# Fitting a two-helix minibinder to PE35

Helices rich in alanine and glycine pose a chemical problem: they offer a binder few large side chains to grip, and the available hydrophobic patches lie among polar groups that need partners if buried. The target here, the PE family immunomodulator PE35 of Mycobacterium tuberculosis, presents such a surface to a 72-residue minibinder. All structures and effects below are predicted; none is measured.

Target sequence: MEKMSHDPIAADIGTQVSDNALHGVTAGSTALTSVTGLVPAGADEVSAQAATAFTSEGIQLLASNASAQDQLHRAGEAVQDVARTYSQIDDGAAGVFA

Starting binder: SSELEKLSEEQKKLNKEEIKYFKEGQKLAEEIKKKGGDVDDKIKELQEILDKLRELNKKLEEVVKKLKEFLS

Here is the predicted structure of the unmutated complex.
Amino acid sequence: MEKMSHDPIAADIGTQVSDNALHGVTAGSTALTSVTGLVPAGADEVSAQAATAFTSEGIQLLASNASAQDQLHRAGEAVQDVARTYSQIDDGAAGVFA
Amino acid sequence: SSELEKLSEEQKKLNKEEIKYFKEGQKLAEEIKKKGGDVDDKIKELQEILDKLRELNKKLEEVVKKLKEFLS
Repeated sequence: MEKMSHDPIAADIGTQVSDNALHGVTAGSTALTSVTGLVPAGADEVSAQAATAFTSEGIQLLASNASAQDQLHRAGEAVQDVARTYSQIDDGAAGVFA
Repeated sequence: SSELEKLSEEQKKLNKEEIKYFKEGQKLAEEIKKKGGDVDDKIKELQEILDKLRELNKKLEEVVKKLKEFLS
């Protein structure tokens, strides 16, 4: 808490972490649509099984990555919230939001 | 704030590398879907990309843990 109070660099870093996490989520989501249904027409059974196994592993990785990126996004928001909370109190903001 | 800056730079570096491999994998996957027939070499290339993404994701998870510890 106190190590982040009134540190404008901390608020900016929080924003950057959250923005970078959203870029990662977007890229992963786009890759997921390309991985889905990765069995070319006319493939033999062995090649089709390999493509299916890859697709299954890829979907699992993309889900794990989305979870990690969501946690980073929330951590970036937490950093921003701490910095803003101290700014609101310092500005003499009254009432319910403090 | 030096620790927070360090974690932020590591996150940025890992994400940039991940996005690169996501885009390469997307291209290869789309080529496989369009071509049909014998695409075994391209599936092997996709597996290599997937292995690199697994490694990067583990490093990203480590950054998450360290950032959570920093915030606690």

Each candidate is made from, and compared with, the best design so far, called the incumbent. Residues belong to the binder unless marked as the target's.

## The central hydrophobic face and its polar neighbours

Problem: In what direction, if any, would Phe22→Ile/Leu46→Val/Leu53→Met move predicted binding?

Solution: Downward, so the starting design stays. In helix 1, Ile22 keeps target Ala27, Gly28 and Leu62 but loses the ring's contacts with target Ala31 and Asn65. In helix 2, Val46 still meets target Phe54, and Met53 adds target Leu62. A flat ring may cover small residues better, though no substitution is isolated.

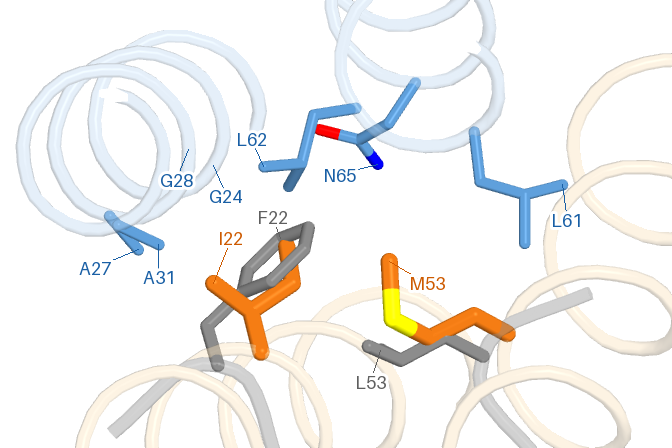
Phe22→Ile and Leu53→Met near target Ala27, Ala31 and Leu61, with old side chains gray, new ones orange and target residues blue. Only one of the repeated predictions is pictured each time, with dashes for its possible hydrogen bonds; the text counts only contacts that most of the models share.

Problem: Is Asn15→Lys/Arg54→Lys expected to be affinity-enhancing, affinity-reducing or affinity-neutral?

Solution: Affinity-reducing, by prediction. Lys15 hydrogen-bonds to target Asn20 and lies against target His23, but gives up asparagine's bond to target Gln69. Lys54 preserves the salt bridge to target Glu57. Some packing near the binder's N-terminus also disappears, leaving the cause uncertain.

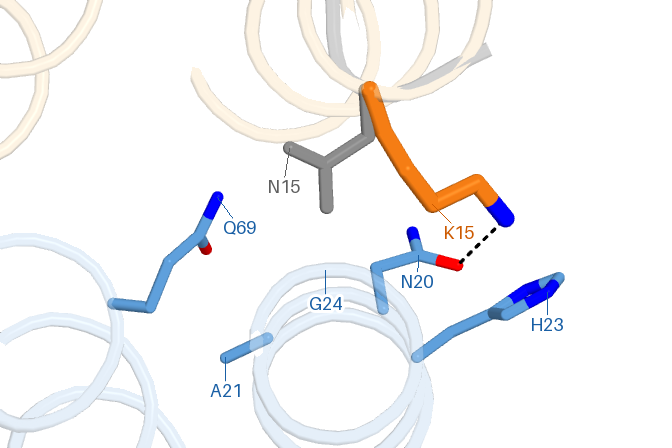
Asn15→Lys beside target Asn20, His23 and Gln69.

Problem: Would Lys12→Asn/Asn15→Lys/Ile19→Asp hurt how this binder sticks to the target?

Solution: No, it is predicted to help, and this candidate becomes the incumbent. Along helix 1, position 12 switches its hydrogen bond from target Gln16 to target Asn20, Lys15 rests against target Asn20 and His23, and Asp19 largely surrenders isoleucine's packing. Ala29 also gains target Val35 and Leu38. Lys15 appears in the previous candidate too, so its company seems to matter.

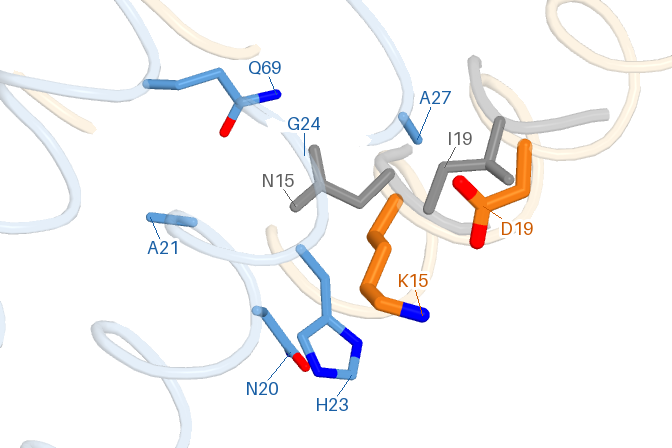
Asn15→Lys and Ile19→Asp near target Asn20, His23 and Ala27.

## The patch around target Val17 and Leu72

Problem: Up, down or flat: predicted binding after Gln11→Arg/Lys15→Tyr?

Solution: Down, and steeply. Gln11 hydrogen-bonds to target Asn20 and the backbone of target Val17; Arg11 packs in the same place without those bonds. Tyr15 keeps lysine's partners. A charge beside target Val17 and Leu72 may be costly, as may the bulk of the new ring.

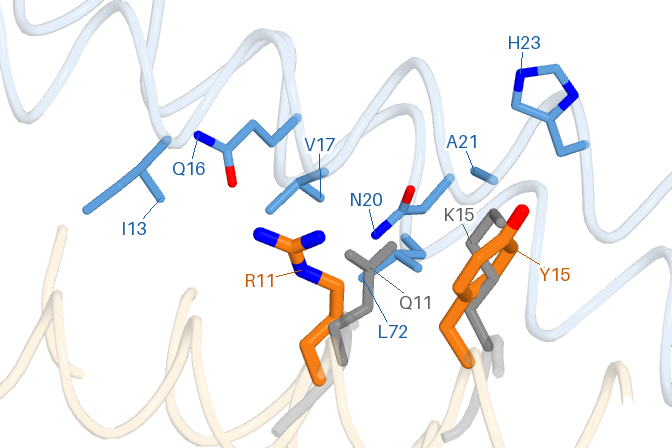
Gln11→Arg/Lys15→Tyr among target Val17, Asn20, His23 and Leu72.

Problem: How does Ser8→Leu/Gln11→Leu/Val64→Ile rate as a modification to binding?

Solution: Very harmful, the prediction says. Leu8 presses on target Ile13 and Gln16, which serine only grazes. Leu11 keeps target Val17 and Leu72 without glutamine's hydrogen bonds, and Ile64, in helix 2, adds target Ala68. Leu4 and Glu5 lose contacts, suggesting that added bulk displaces this end of the binder.

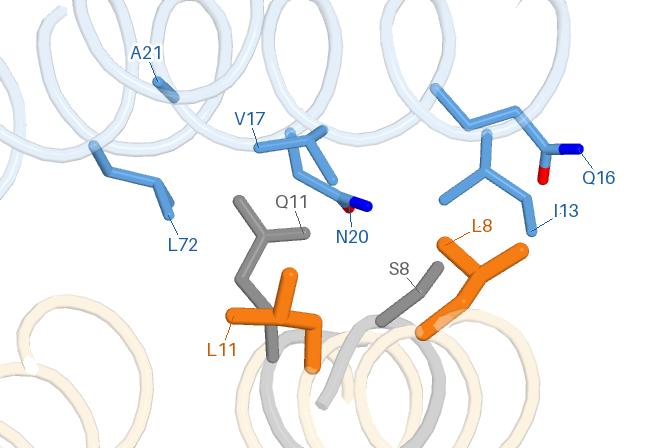
Ser8→Leu and Gln11→Leu facing target Ile13, Gln16, Val17 and Leu72.

## Along the target helix bearing Glu57 and Asn65

Problem: In what direction, if any, would Gln26→Asn/Asn57→Ser move binding?

Solution: Predicted binding stays about where it is, and the incumbent remains. Position 26 trades packing against target Ala31 for a hydrogen bond to target Ser34, while Ser57 retains the bond to target Asn65. Shorter polar side chains apparently suffice.

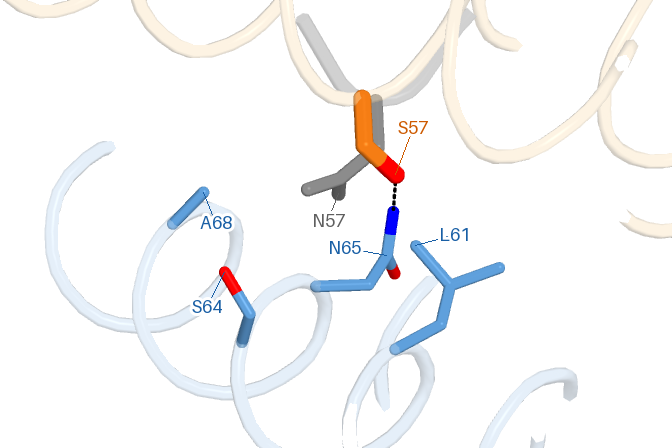
Asn57→Ser beside target Ser64 and Asn65.

Problem: Is Glu18→Gln/Asp40→Glu affinity-enhancing, affinity-reducing or affinity-neutral?

Solution: Slightly affinity-enhancing as modelled, and both substitutions carry forward. Gln18 keeps glutamate's hydrogen bonds to target Asn65 and Gln69. At the start of helix 2, Asp40 brushes target Ser47, whereas Glu40 has no stable partner. A neutral amide at position 18 may be cheaper to bury than a carboxylate, but the pair is not separated.

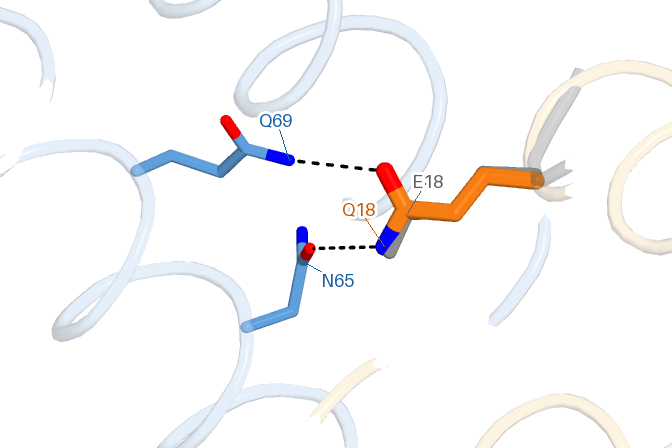
Glu18→Gln with target Asn65 and Gln69.

Problem: Would Arg54→Lys alone hurt the binder's hold?

Solution: No, little effect is predicted, and arginine stays. Lys54 still lies against target Leu61 but here loses the salt bridge to target Glu57, which gains a hydrogen bond from Gln47. The bridge seems dispensable in this setting.

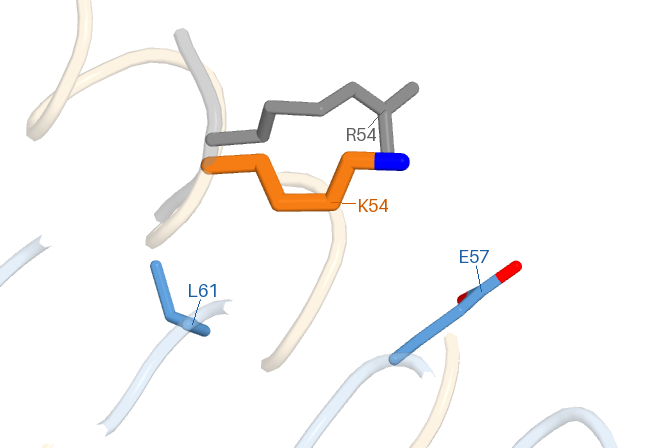
Arg54→Lys next to target Glu57 and Leu61.

## The small residues leading to target Val35

Problem: Up, down or flat: binding after Phe22→Tyr?

Solution: Flat, by prediction, so phenylalanine remains. Both rings cover target Ala27, Gly28, Ala31 and Leu32. Tyrosine's hydroxyl adds a hydrogen bond to target Asn65, which perhaps only repays the cost of removing it from water.

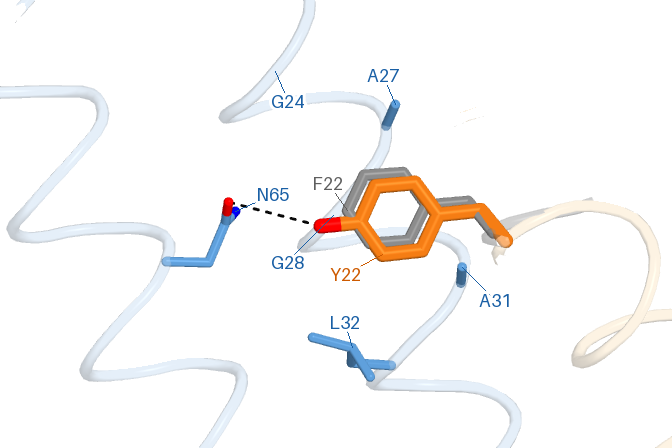
Phe22→Tyr over target Ala27, Gly28, Ala31, Leu32 and Asn65.

Problem: How does Gly25→Ala rate as a modification to binding?

Solution: Slightly beneficial as computed, and it joins the incumbent. Glycine makes no lasting contact, and the new methyl group only just reaches target Val35. Alanine favors helices more than glycine does, so the gain may come from steadying helix 1.

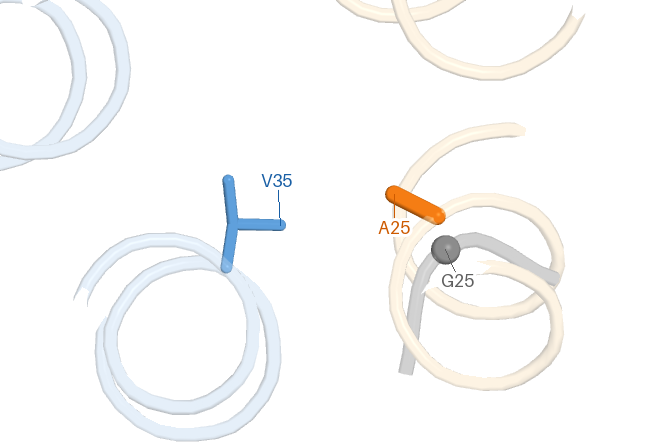
Gly25→Ala near target Val35.

## The edge at target Asn20 and His23

Problem: Which way, if any, would Lys15→Leu move predicted binding?

Solution: Neither way to speak of, and lysine is retained. Leucine lies against target Asn20 and His23 just as lysine does, suggesting that the hydrocarbon portion matters more here than the charge.

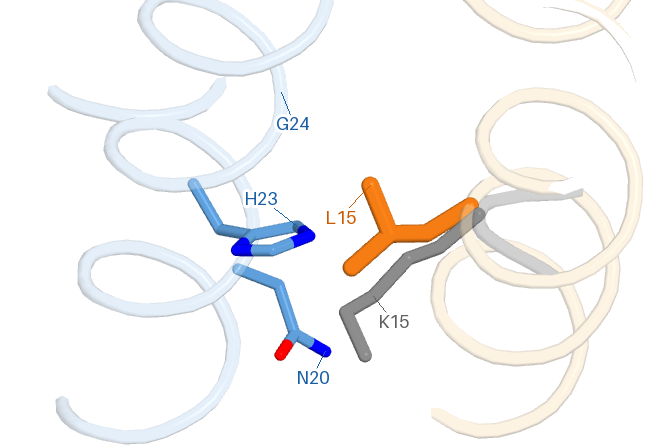
Lys15→Leu alongside target Asn20 and His23.

Problem: Does Asp19→Ile enhance affinity, reduce it or leave it alone?

Solution: It is predicted to be about neutral, and aspartate stays. In the incumbent, Asp19 touches and hydrogen-bonds to target His23; Ile19 merely skims target His23 and Ala27. Lys15 picks up bonds to target Asn20 and His23, which may compensate.

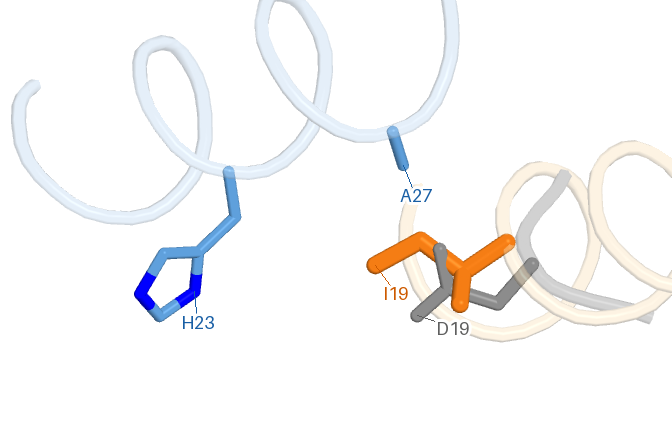
Asp19→Ile by target His23 and Ala27.

## The binder's termini

Problem: Would Leu4→Val hurt how the binder sticks?

Solution: No, no real effect is expected, and the incumbent stands. Early in helix 1, the shorter valine loses target Ala10 but keeps target Met4, Ile13 and Val79, apparently enough of this hydrophobic cluster.

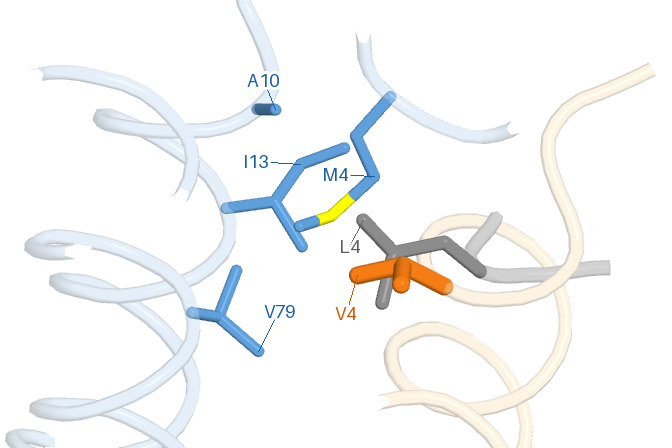
Leu4→Val among target Met4, Ala10, Ile13 and Val79.

Problem: Up, down or flat: predicted binding after Ser1→His/Val64→Leu?

Solution: Flat, and neither is kept. Ser1 hardly engages the target, while His1 meets target His6 and Ala10 and bonds to the former's backbone. Leu64 keeps valine's partners, target Gln71 and Leu72. Contacts from a flexible chain end may be worth little.

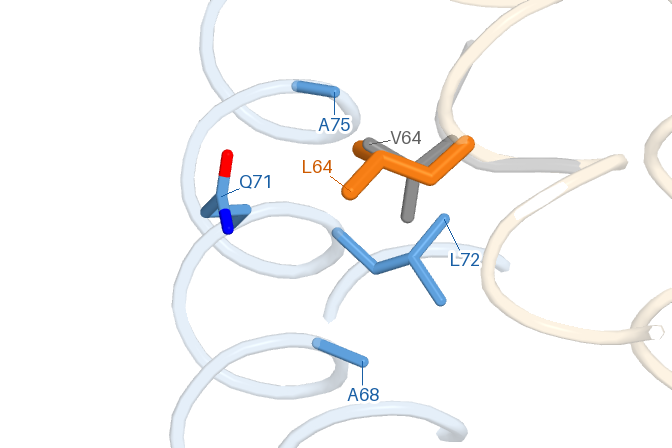
Val64→Leu facing target Ala68, Gln71, Leu72 and Ala75.

## The surfaces around target Phe54 and Asn20

Problem: How does Asp19→Ile/Ala25→Gly/Leu50→Ile rate for binding?

Solution: Strongly harmful, by prediction. In helix 2, Leu50 spans target Val35, Phe54 and Leu61. Ile50 loses target Val35, as does Gly25, and Ile19 drops the bond to target His23. Since Asp19→Ile alone is neutral and Ala25 brings only a slight gain, isoleucine's branching near the backbone at position 50 is a plausible, unproven culprit.

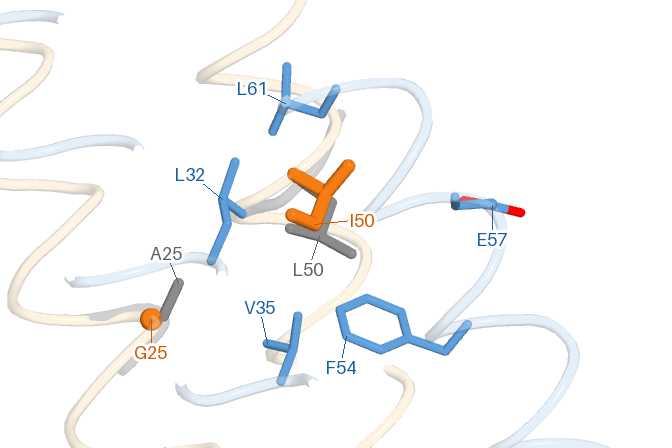
Leu50→Ile and Ala25→Gly around target Val35, Phe54 and Leu61.

Problem: In what direction, if any, would Gln11→His move binding?

Solution: It is predicted to stay put, and glutamine remains. His11 preserves packing against target Val17, Asn20 and Leu72 without glutamine's hydrogen bonds. Losing those bonds is therefore unlikely to explain, by itself, the steep falls of the Arg11 and Leu11 candidates.

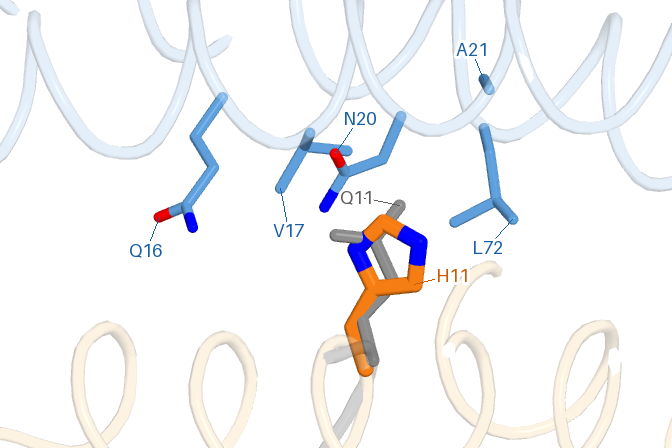
Gln11→His amid target Val17, Asn20 and Leu72.

Problem: Is Asp19→His/Ala29→Val/Leu50→Phe affinity-enhancing, affinity-reducing or affinity-neutral?

Solution: Affinity-reducing, as modelled. His19 loses the bond to target His23, Val29 keeps alanine's contacts with target Ser34, Val35 and Leu38, and Phe50 adds target Glu57 to leucine's partners. The larger side chains may crowd target Val35, although the contacts alone do not explain the decline.

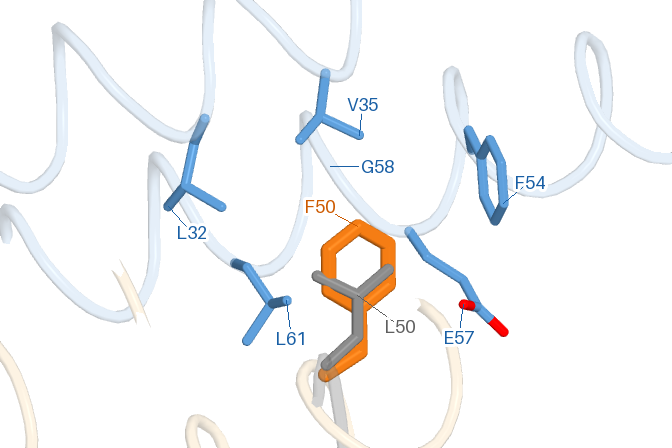
Leu50→Phe near target Val35, Phe54, Glu57 and Leu61.

Problem: Would Ser8→Ile/Lys15→Asn/Val64→Ile hurt the binder's grip?

Solution: Yes, it is predicted to hurt badly. Ile8 turns serine's glancing contacts with target Ile13, Gln16 and Val17 into packing. Asn15 bonds to the backbone of target Asn20 but leaves target His23, and Ile64 adds target Ala68. As in the earlier candidate pairing a bulky position 8 with Ile64, Leu4 and Glu5 lose contacts, again suggesting crowding.

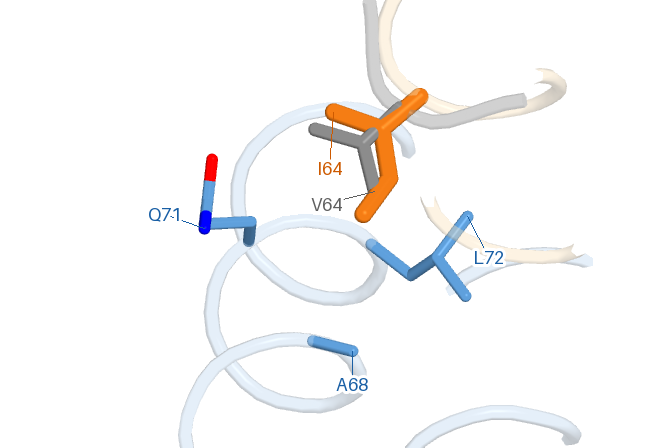
Val64→Ile against target Ala68, Gln71 and Leu72.

Problem: Up, down or flat: predicted binding after Lys15→Asn/Ala25→Gly?

Solution: Down, so the incumbent holds. Asn15 exchanges packing on target Asn20 and His23 for a bond to the former's backbone, and Asn12 loses its own bond to target Asn20. Gly25, like alanine, scarcely reaches target Val35. Reduced packing and a more flexible helix may both contribute.

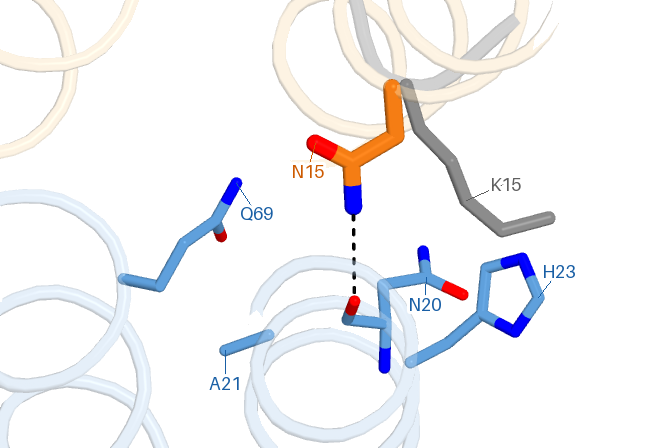
Lys15→Asn with target Asn20, His23 and Gln69.

## The whole interface

The best design is the incumbent formed by Gly25→Ala. It carries Lys12→Asn/Asn15→Lys/Glu18→Gln/Ile19→Asp/Gly25→Ala/Asp40→Glu, and is predicted to bind far better than the start, with a confidently modelled interface.

Final binder: SSELEKLSEEQNKLKKEQDKYFKEAQKLAEEIKKKGGDVEDKIKELQEILDKLRELNKKLEEVVKKLKEFLS

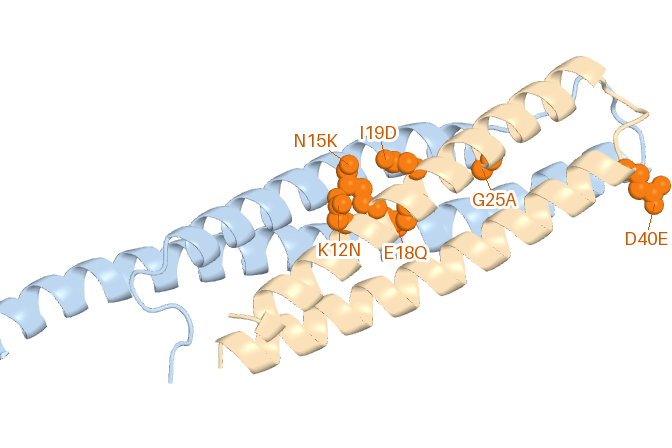
The final complex, with the target pale blue, the binder pale orange and side chains that differ from the start as orange spheres.

The predictions favor a long hydrophobic stripe of closely fitted side chains. An aromatic ring at binder position 22, phenylalanine or tyrosine, covers target Ala27, Gly28 and Ala31. Leu50 spans target Val35, Phe54 and Leu61, with alanines at positions 25 and 29 nearby. Leucine or valine at position 4 joins Leu71, which is never varied, against target Met4 and Val79.

Beside that stripe, they favor glutamine or histidine at position 11, and lysine or leucine at position 15 to lie along target Asn20 and His23. The amides Asn12 and Gln18 supply hydrogen bonds, though each arrives with other substitutions. Position 19 accepts aspartate or isoleucine, and position 54 arginine or lysine.

The predictions argue against glycine at position 25. On the evidence of combined substitutions only, they also disfavor a bulky position 8 with Ile64, Arg11 with Tyr15, loss of the ring at position 22, and isoleucine or phenylalanine at position 50. On this target, extra contacts do not reliably improve predicted binding, and fitting the available space appears to matter more.